Side-chain changes in a minibinder against a Thermus metallophosphoesterase TT1561-like domain

The starting design was an 80-residue helical minibinder, modelled with its first two helices lying against a metallophosphoesterase TT1561-like domain-containing protein from Thermus. All structures and binding outcomes described here were computed, not measured.

Target sequence: MRRTVRYILATSNPMGDLEALEKFVRIAPDTGADAIALIGNLMPKTAKSRDYAAFFRILSEAHLPTAYIPGPEDAPIWEYLREAANVELVHPQMRNVHETFTFWRGPYLVAGVGGEITDEGEPEEEEALRYPAWVAEYHLKALWELKDYPKIFLFHTMPYHKGLGEAGSHEVAHLVKTHNPLLVLVAGKGQKHEILGASWVVVPGDLSEGEYSLLDLKARKLETGNVR

Starting binder sequence: NEFLDEVEELLGLAFKAIKMFMRYAKSKEQVLDFFDELFDKLIEVVVEKAKIYGVDPEEVKEVLEEKKEEAKKELERILR

The site centred on a helical stretch of the target running from I77 to V90. Toward one end, binder residues L10, L38, K41 and L42 gathered around the target's L89. Toward the other, binder M20, F21 and Y24 covered the target's L81, with F21 also reaching W78. Salt bridges joined binder R23, K26 and E37 to target E99, E126 and R82, respectively. Each trial was built on and compared with the best design up to that point, called the reference. Changes always refer to the binder.

Trial 1 combined F21H in helix 1 with Q30I in helix 2, and predicted binding to the target became much worse. No reliable placement of the binder emerged. F21 had rested on the target's W78 and L81, while Q30 had only grazed W78. A smaller, more polar histidine may cover that hydrophobic patch poorly, but the two changes could not be separated here.

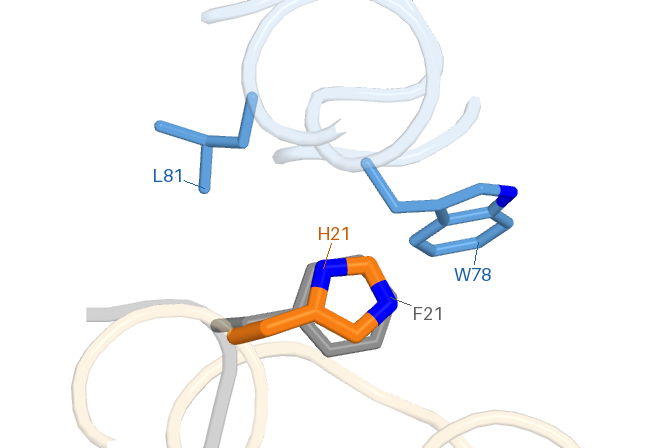
F21H beside target W78 and L81, with the old side chain in gray, the new one in orange and target residues in blue. Only one of the repeated predictions is pictured each time, with dashes for its possible hydrogen bonds; the description keeps to bonds found in a majority of the models.

In trial 2, M20N yielded a binder predicted to grip the target far less firmly than the reference. The methionine in helix 1 had lain across the target's L81, E99 and T100, whereas asparagine only brushed L81. Binder K16 also lost its hold on T100, and binder L13 left P92. The short, polar amide probably could not fill the space that a long, flexible, nonpolar side chain had occupied.

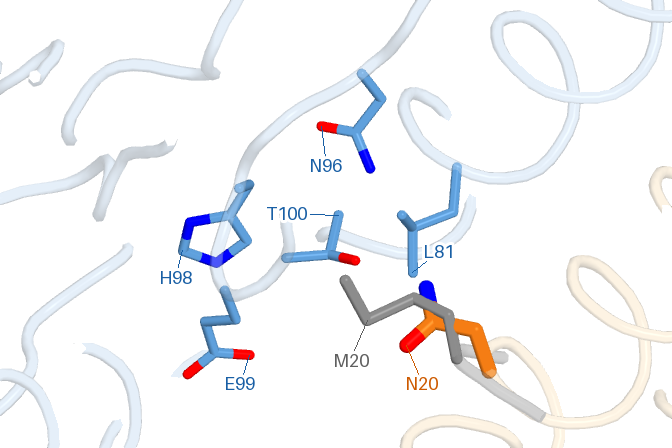
M20N with target L81, E99 and T100.

Carrying A17R and Y24H, both in helix 1, the modelled complex of trial 3 appeared more stable than the reference. Alanine had scarcely reached the target's A85. Arginine lay against A85 and E88 and formed a salt bridge with E88, although it also approached the like-charged R95. At position 24, histidine kept the tyrosine's contacts with target I77 and L81 and its hydrogen bond to E99, gave up H98, E125 and Y131, and added a hydrogen bond to E126. Elsewhere, binder L13, Q30 and V45 settled against target E88, W78 and V90, respectively, while the L13 contact with P92 and the K16 contacts with T100 disappeared. Either change may have supplied the gain, and both were carried forward into the new reference.

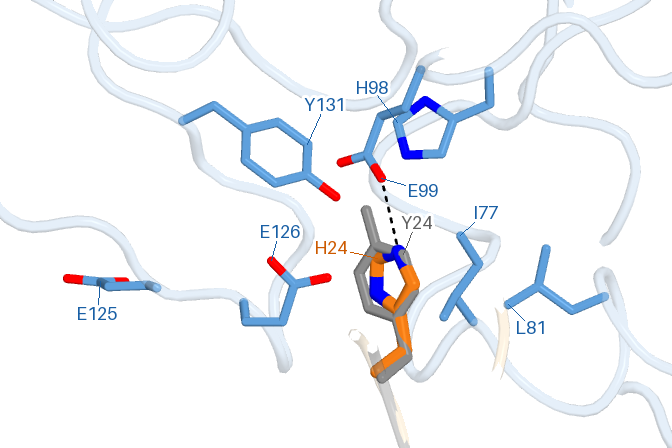
Y24H with target I77, L81, H98, E99, E125, E126 and Y131.

When it came to R23K, Q30F and E37L in trial 4, predicted binding fell sharply, and the binder could not be positioned with confidence. R23 had formed a salt bridge with the target's E99, Q30 had touched W78, and E37 had paired with R82 and hydrogen-bonded to N86. Leucine can make neither of those last interactions, which offers one explanation, though the shorter lysine or the bulky phenylalanine could also have contributed.

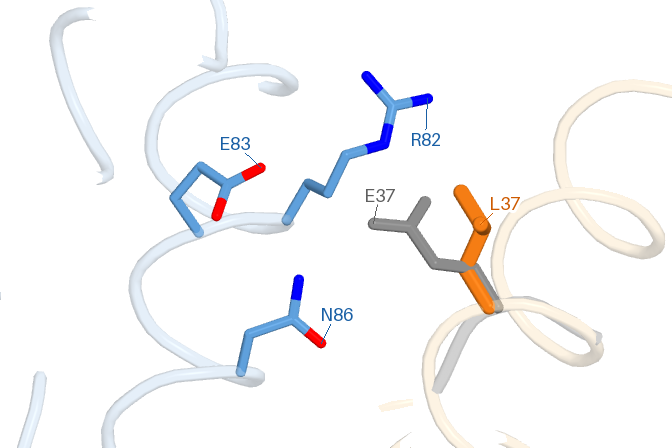
E37L near target R82, E83 and N86, with the variant laid onto the earlier design's pose.

Trial 5 introduced D33N, E37D and L38N along helix 2, giving a binder expected to hold the target much more weakly. Again the model settled on no dependable complex. D33 had made no lasting target contact, E37 had engaged the target's R82 and N86, and L38 had leaned on A85, N86 and L89. Together the changes removed a charge, shortened an acid and made a hydrophobic position polar, and this trial alone could not show which mattered.

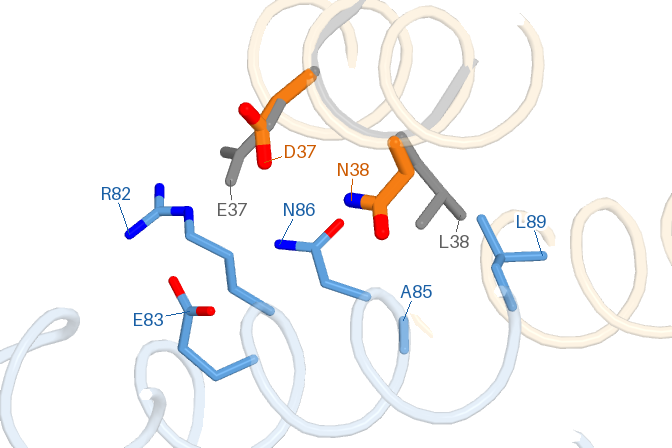
E37D and L38N near target R82, E83, A85, N86 and L89, with the variant laid onto the earlier design's pose.

With E37D alone, in trial 6, the predicted complex appeared more stable than the reference. Aspartate kept the contact and salt bridge with the target's R82. It lost the hydrogen bond to N86, but it also no longer sat close to the negatively charged E83. The shorter acid thus seems to have kept the attraction while avoiding a repulsion. E37D was carried forward, and the result pointed to D33N or L38N as the likelier problem in trial 5.

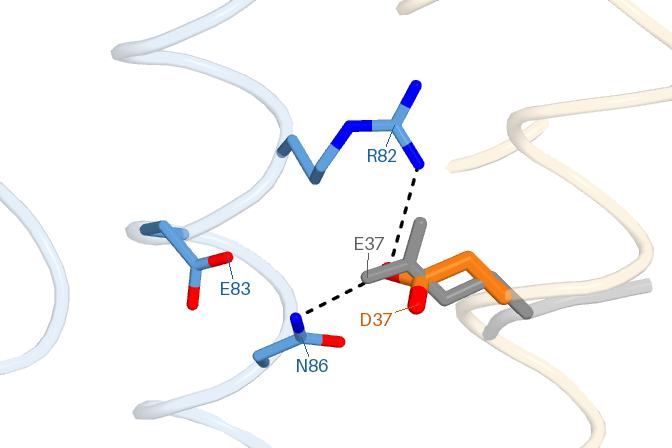
E37D with target R82, E83 and N86.

For K28P with L38N, in trial 7, computed binding became much worse. Position 28 stayed clear of the target with either residue. Asparagine at 38 made a hydrogen bond to the target's N86 but abandoned the leucine's contacts with A85 and L89. That was plausibly a poor exchange, since a polar group must shed water to bond and leaves nonpolar surface less well covered. The proline might also have disturbed helix 2.

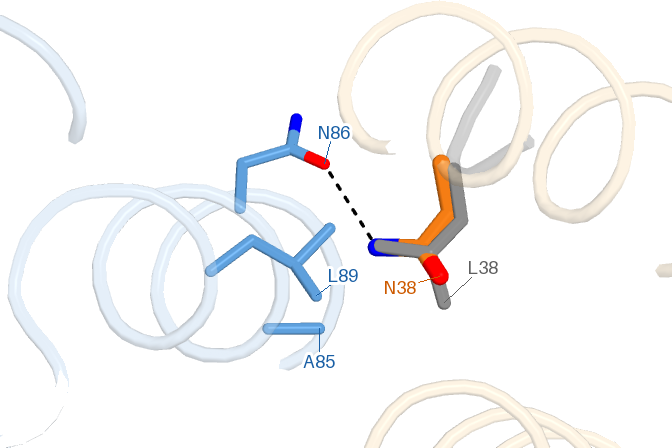
L38N with target A85, N86 and L89.

In trial 8, H24L produced a binder with a far weaker predicted grip than the reference. Histidine had contacted the target's I77 and L81, with a hydrogen bond to E99 and a backbone hydrogen bond to W78. Leucine touched I77 and W78 but lost L81 and both bonds. Tyrosine had also bonded to E99, so this position appears to need a ring with a polar group, and hydrophobic bulk alone did not suffice.

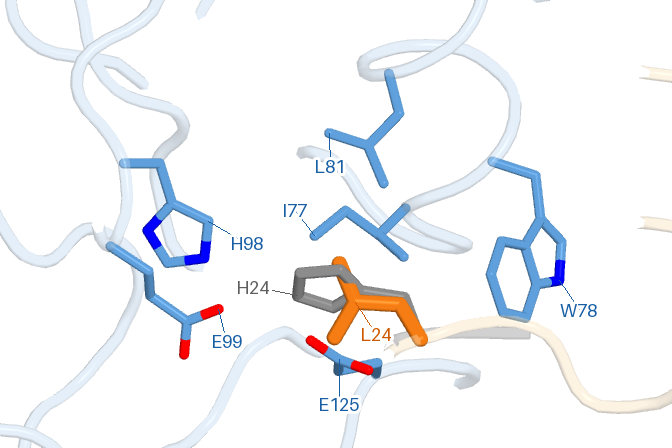
H24L with target I77, W78, L81 and E99.

Bearing N1S, L38N and V63I, the modelled complex of trial 9 looked far less stable than the reference. Neither position 1, at the binder's terminus, nor position 63, in helix 3, made steady contact with the target before or after. N38 again traded the target's A85 and L89 for a hydrogen bond to N86. The same exchange with different companions strengthened the inference that losing L38 was responsible.

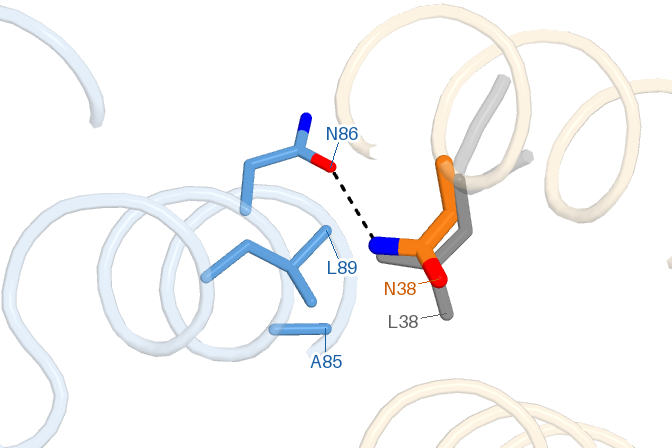
The L38N change beside target A85, N86 and L89.

Trial 10 combined D33N, L38N and K41L, and predicted binding dropped steeply. No trustworthy arrangement of the two proteins was found. In the reference, D33 had skimmed the target's R82, L38 had covered A85 and L89, and K41 had lain along L89. Since L38N had already accompanied several large losses, little could be concluded about the other two changes.

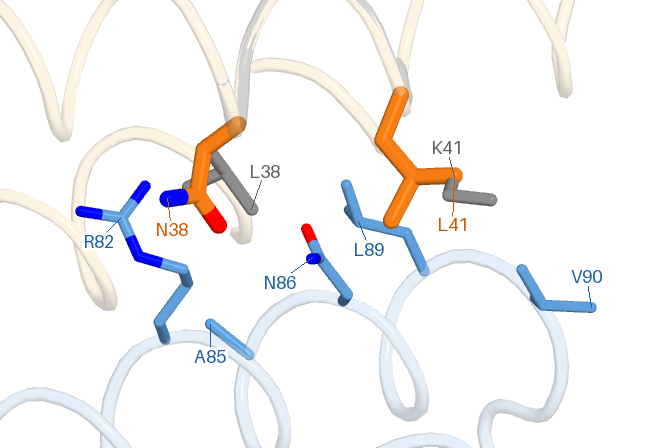
K41L and L38N near target A85, N86, L89 and V90, with the variant laid onto the earlier design's pose.

Q30I by itself, in trial 11, yielded a binder predicted to grip much less firmly. Glutamine had rested against the target's W78, but isoleucine hardly reached it. Binder K26 also left W78, and the backbone hydrogen bond between binder H24 and W78 was lost. The shorter, branched side chain may have unsettled the way this end of the binder fitted around the tryptophan. Q30I could therefore have contributed to the loss in trial 1, leaving the effect of F21H uncertain.

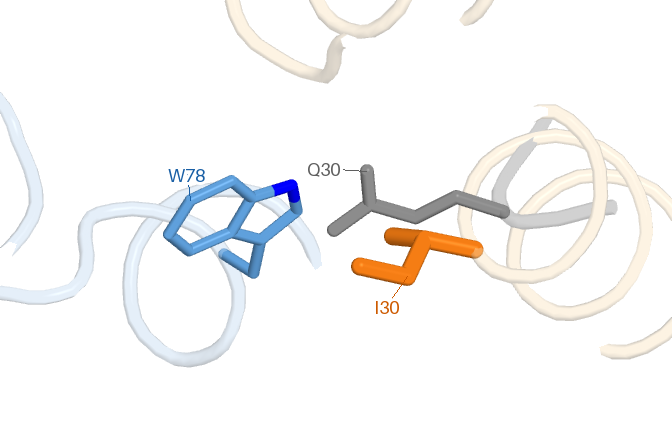
Q30I beside target W78.

Carrying R17Y, the complex of trial 12 was predicted to be about as stable as the reference. Tyrosine replaced the salt bridge to the target's E88 with a hydrogen bond, lay against L81, A84 and A85, and avoided the like charge of R95. Binder K16 took up a salt bridge with E88 and binder K26 touched E126, while binder H24 and L38 lost contact with L81 and L89, respectively. The gains and losses apparently balanced, and R17 was retained.

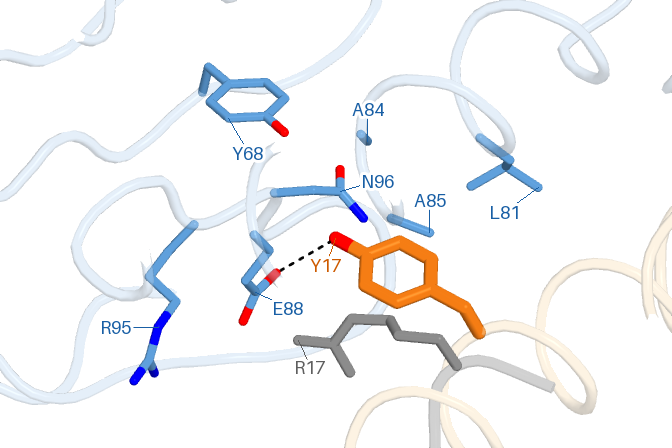
R17Y with target L81, A84, A85, E88 and R95.

With L38N and K41L together in trial 13, computed binding was much worse, and the binder's position was left unresolved. The original side chains had both touched the target's L89, with L38 also on A85. Keeping D33 thus did not rescue the combination from trial 10, and the leucine at 41 did not make up for the one removed at 38.

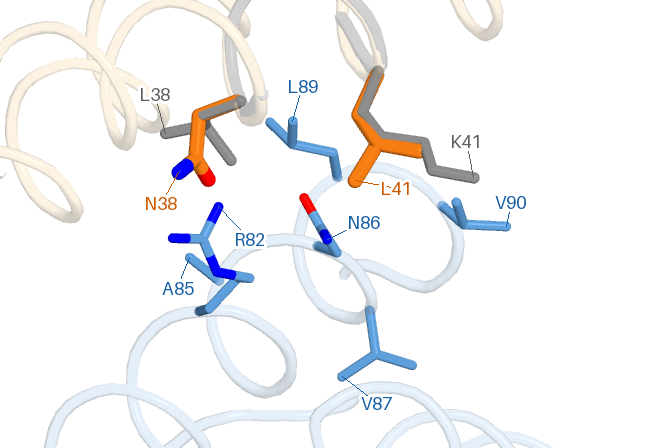
K41L and L38N beside target A85, N86, L89 and V90, with the variant laid onto the earlier design's pose.

In trial 14, F34W gave a binder expected to hold the target far less firmly. Phenylalanine in helix 2 had lain against the target's R82, whereas tryptophan contacted W78 instead. Binder F21 moved from W78 to A85, and binder H24 lost its backbone hydrogen bond to W78. The larger ring seems to have displaced neighbours that already fitted well.

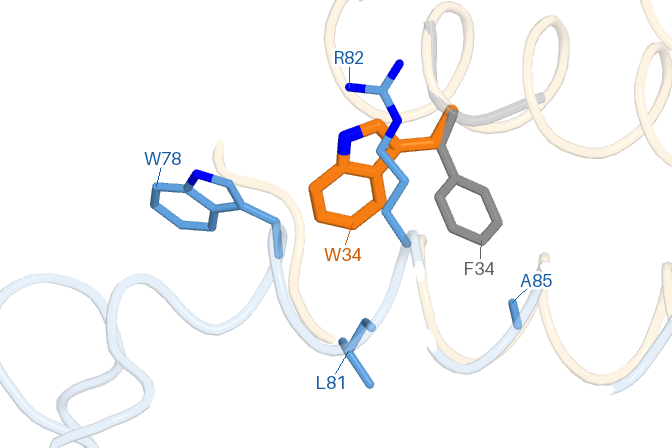
F34W with target W78, L81, R82 and A85.

Carrying K16S, K41L and V60T, the modelled complex of trial 15 appeared more stable than the reference. Lysine at 41 had touched only the target's L89, while leucine reached N86, L89 and V90, although binder V45 lost contact with L89. Positions 16 and 60 made no steady target contact before or after. Broader nonpolar coverage by L41, this time with L38 intact, was the most direct explanation, but the change was not tested alone. All three changes were carried forward.

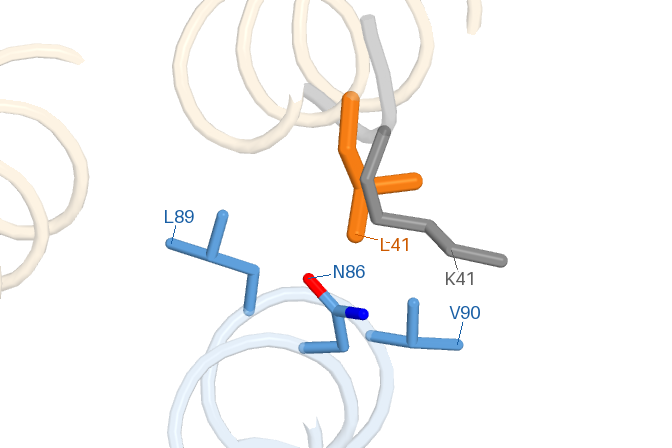
K41L with target N86, L89 and V90.

For L13Y with F21W, both in helix 1, predicted binding in trial 16 worsened greatly. The binder shifted on the target. L13 had contacted the target's E88, L89 and R95, but tyrosine kept only R95, to which it hydrogen-bonded. Tryptophan at 21 made no lasting contact where phenylalanine had covered W78 and L81. Binder L10 also left L89, and the backbone bond from binder H24 to W78 broke. One or both larger side chains probably did not fit the original arrangement.

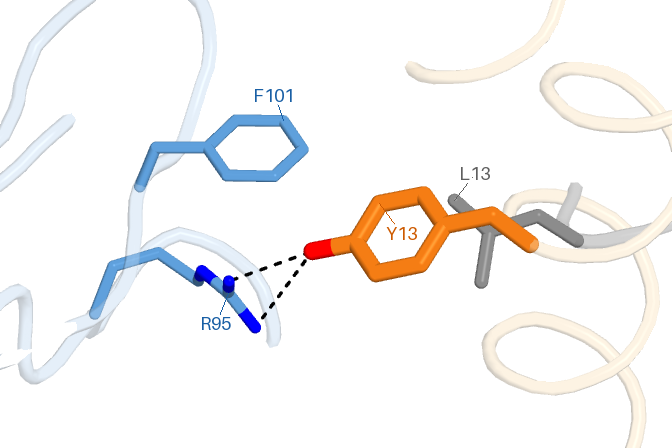
L13Y with target R95 and F101, with the old binder laid onto the new pose.

In trial 17, M20R and L41Y yielded a binder with a much weaker predicted grip. Modelling gave no credible bound arrangement. M20 had covered the target's L81 and T100, and L41 had covered N86, L89 and V90. A charge at the first position or a bulky ring at the second could each have spoiled a close, largely nonpolar fit.

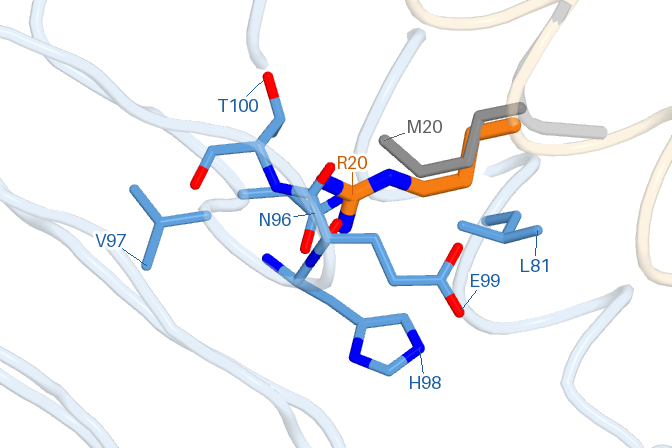
M20R near target L81, E99 and T100, with the variant laid onto the earlier design's pose.

With Q30P and L38K in trial 18, the computed complex appeared far less stable than the reference. The binder moved, so that position 30 went from the target's W78 to E145, and position 38 left A85 and L89 to hydrogen-bond with the backbone of E99. Binder H24 and K26 lost their interactions with W78, and binder D37 lost its salt bridge with R82. Both a proline in helix 2 and a charge facing nonpolar surface were plausible causes.

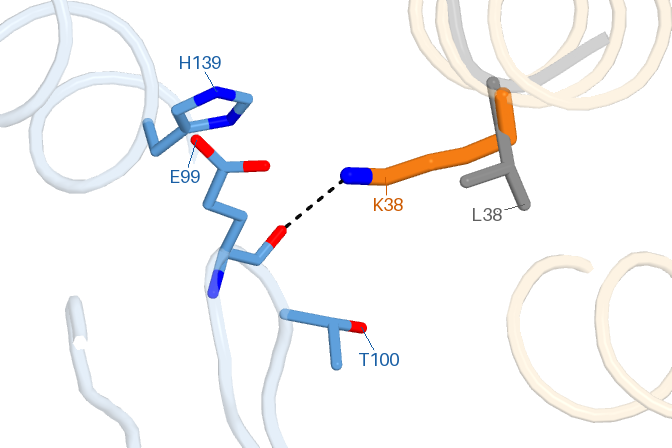
L38K with target E99, T100 and H139, with the old binder laid onto the new pose.

The best design overall was that of trial 15, which differed from the start by K16S, A17R, Y24H, E37D, K41L and V60T. It was predicted to bind far better than the starting design, and its interface was modelled with confidence.

Final binder sequence: NEFLDEVEELLGLAFSRIKMFMRHAKSKEQVLDFFDDLFDLLIEVVVEKAKIYGVDPEETKEVLEEKKEEAKKELERILR

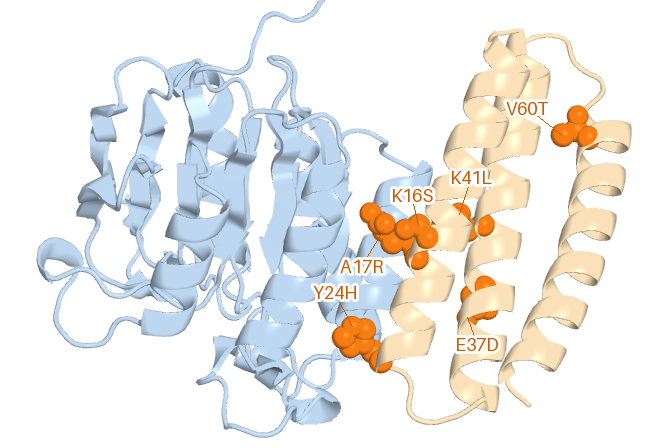
The whole final complex, with the target in pale blue, the binder in pale orange and the side chains that differ from the start as orange spheres.

Taken together, the predictions favor close nonpolar coverage of the target's helical stretch, bordered by well-matched polar groups. Around target A85, L89 and V90, they favor leucine at binder positions 38 and 41, alongside L10, L13 and L42. Around target W78, L81 and R82, they favor keeping binder M20, F21, Q30 and F34. Binder position 24 appears to need a hydrogen-bonding ring that reaches target E99, which binder R23 also engages. At position 17, arginine and tyrosine served about equally, each reaching target A85 and E88. At position 37, the short aspartate was preferred, pairing with target R82 while staying clear of E83.

The predictions disfavor asparagine at binder position 20, leucine at 24, isoleucine at 30 and tryptophan at 34, each tested alone. Every variant with a polar or charged residue at 38 also fared much worse, and larger aromatics at 13, 21 and 41 appeared only in combinations that did poorly. In these models, neither an extra hydrogen bond nor extra bulk made up for disturbing the fit around the target's W78, L81 and L89.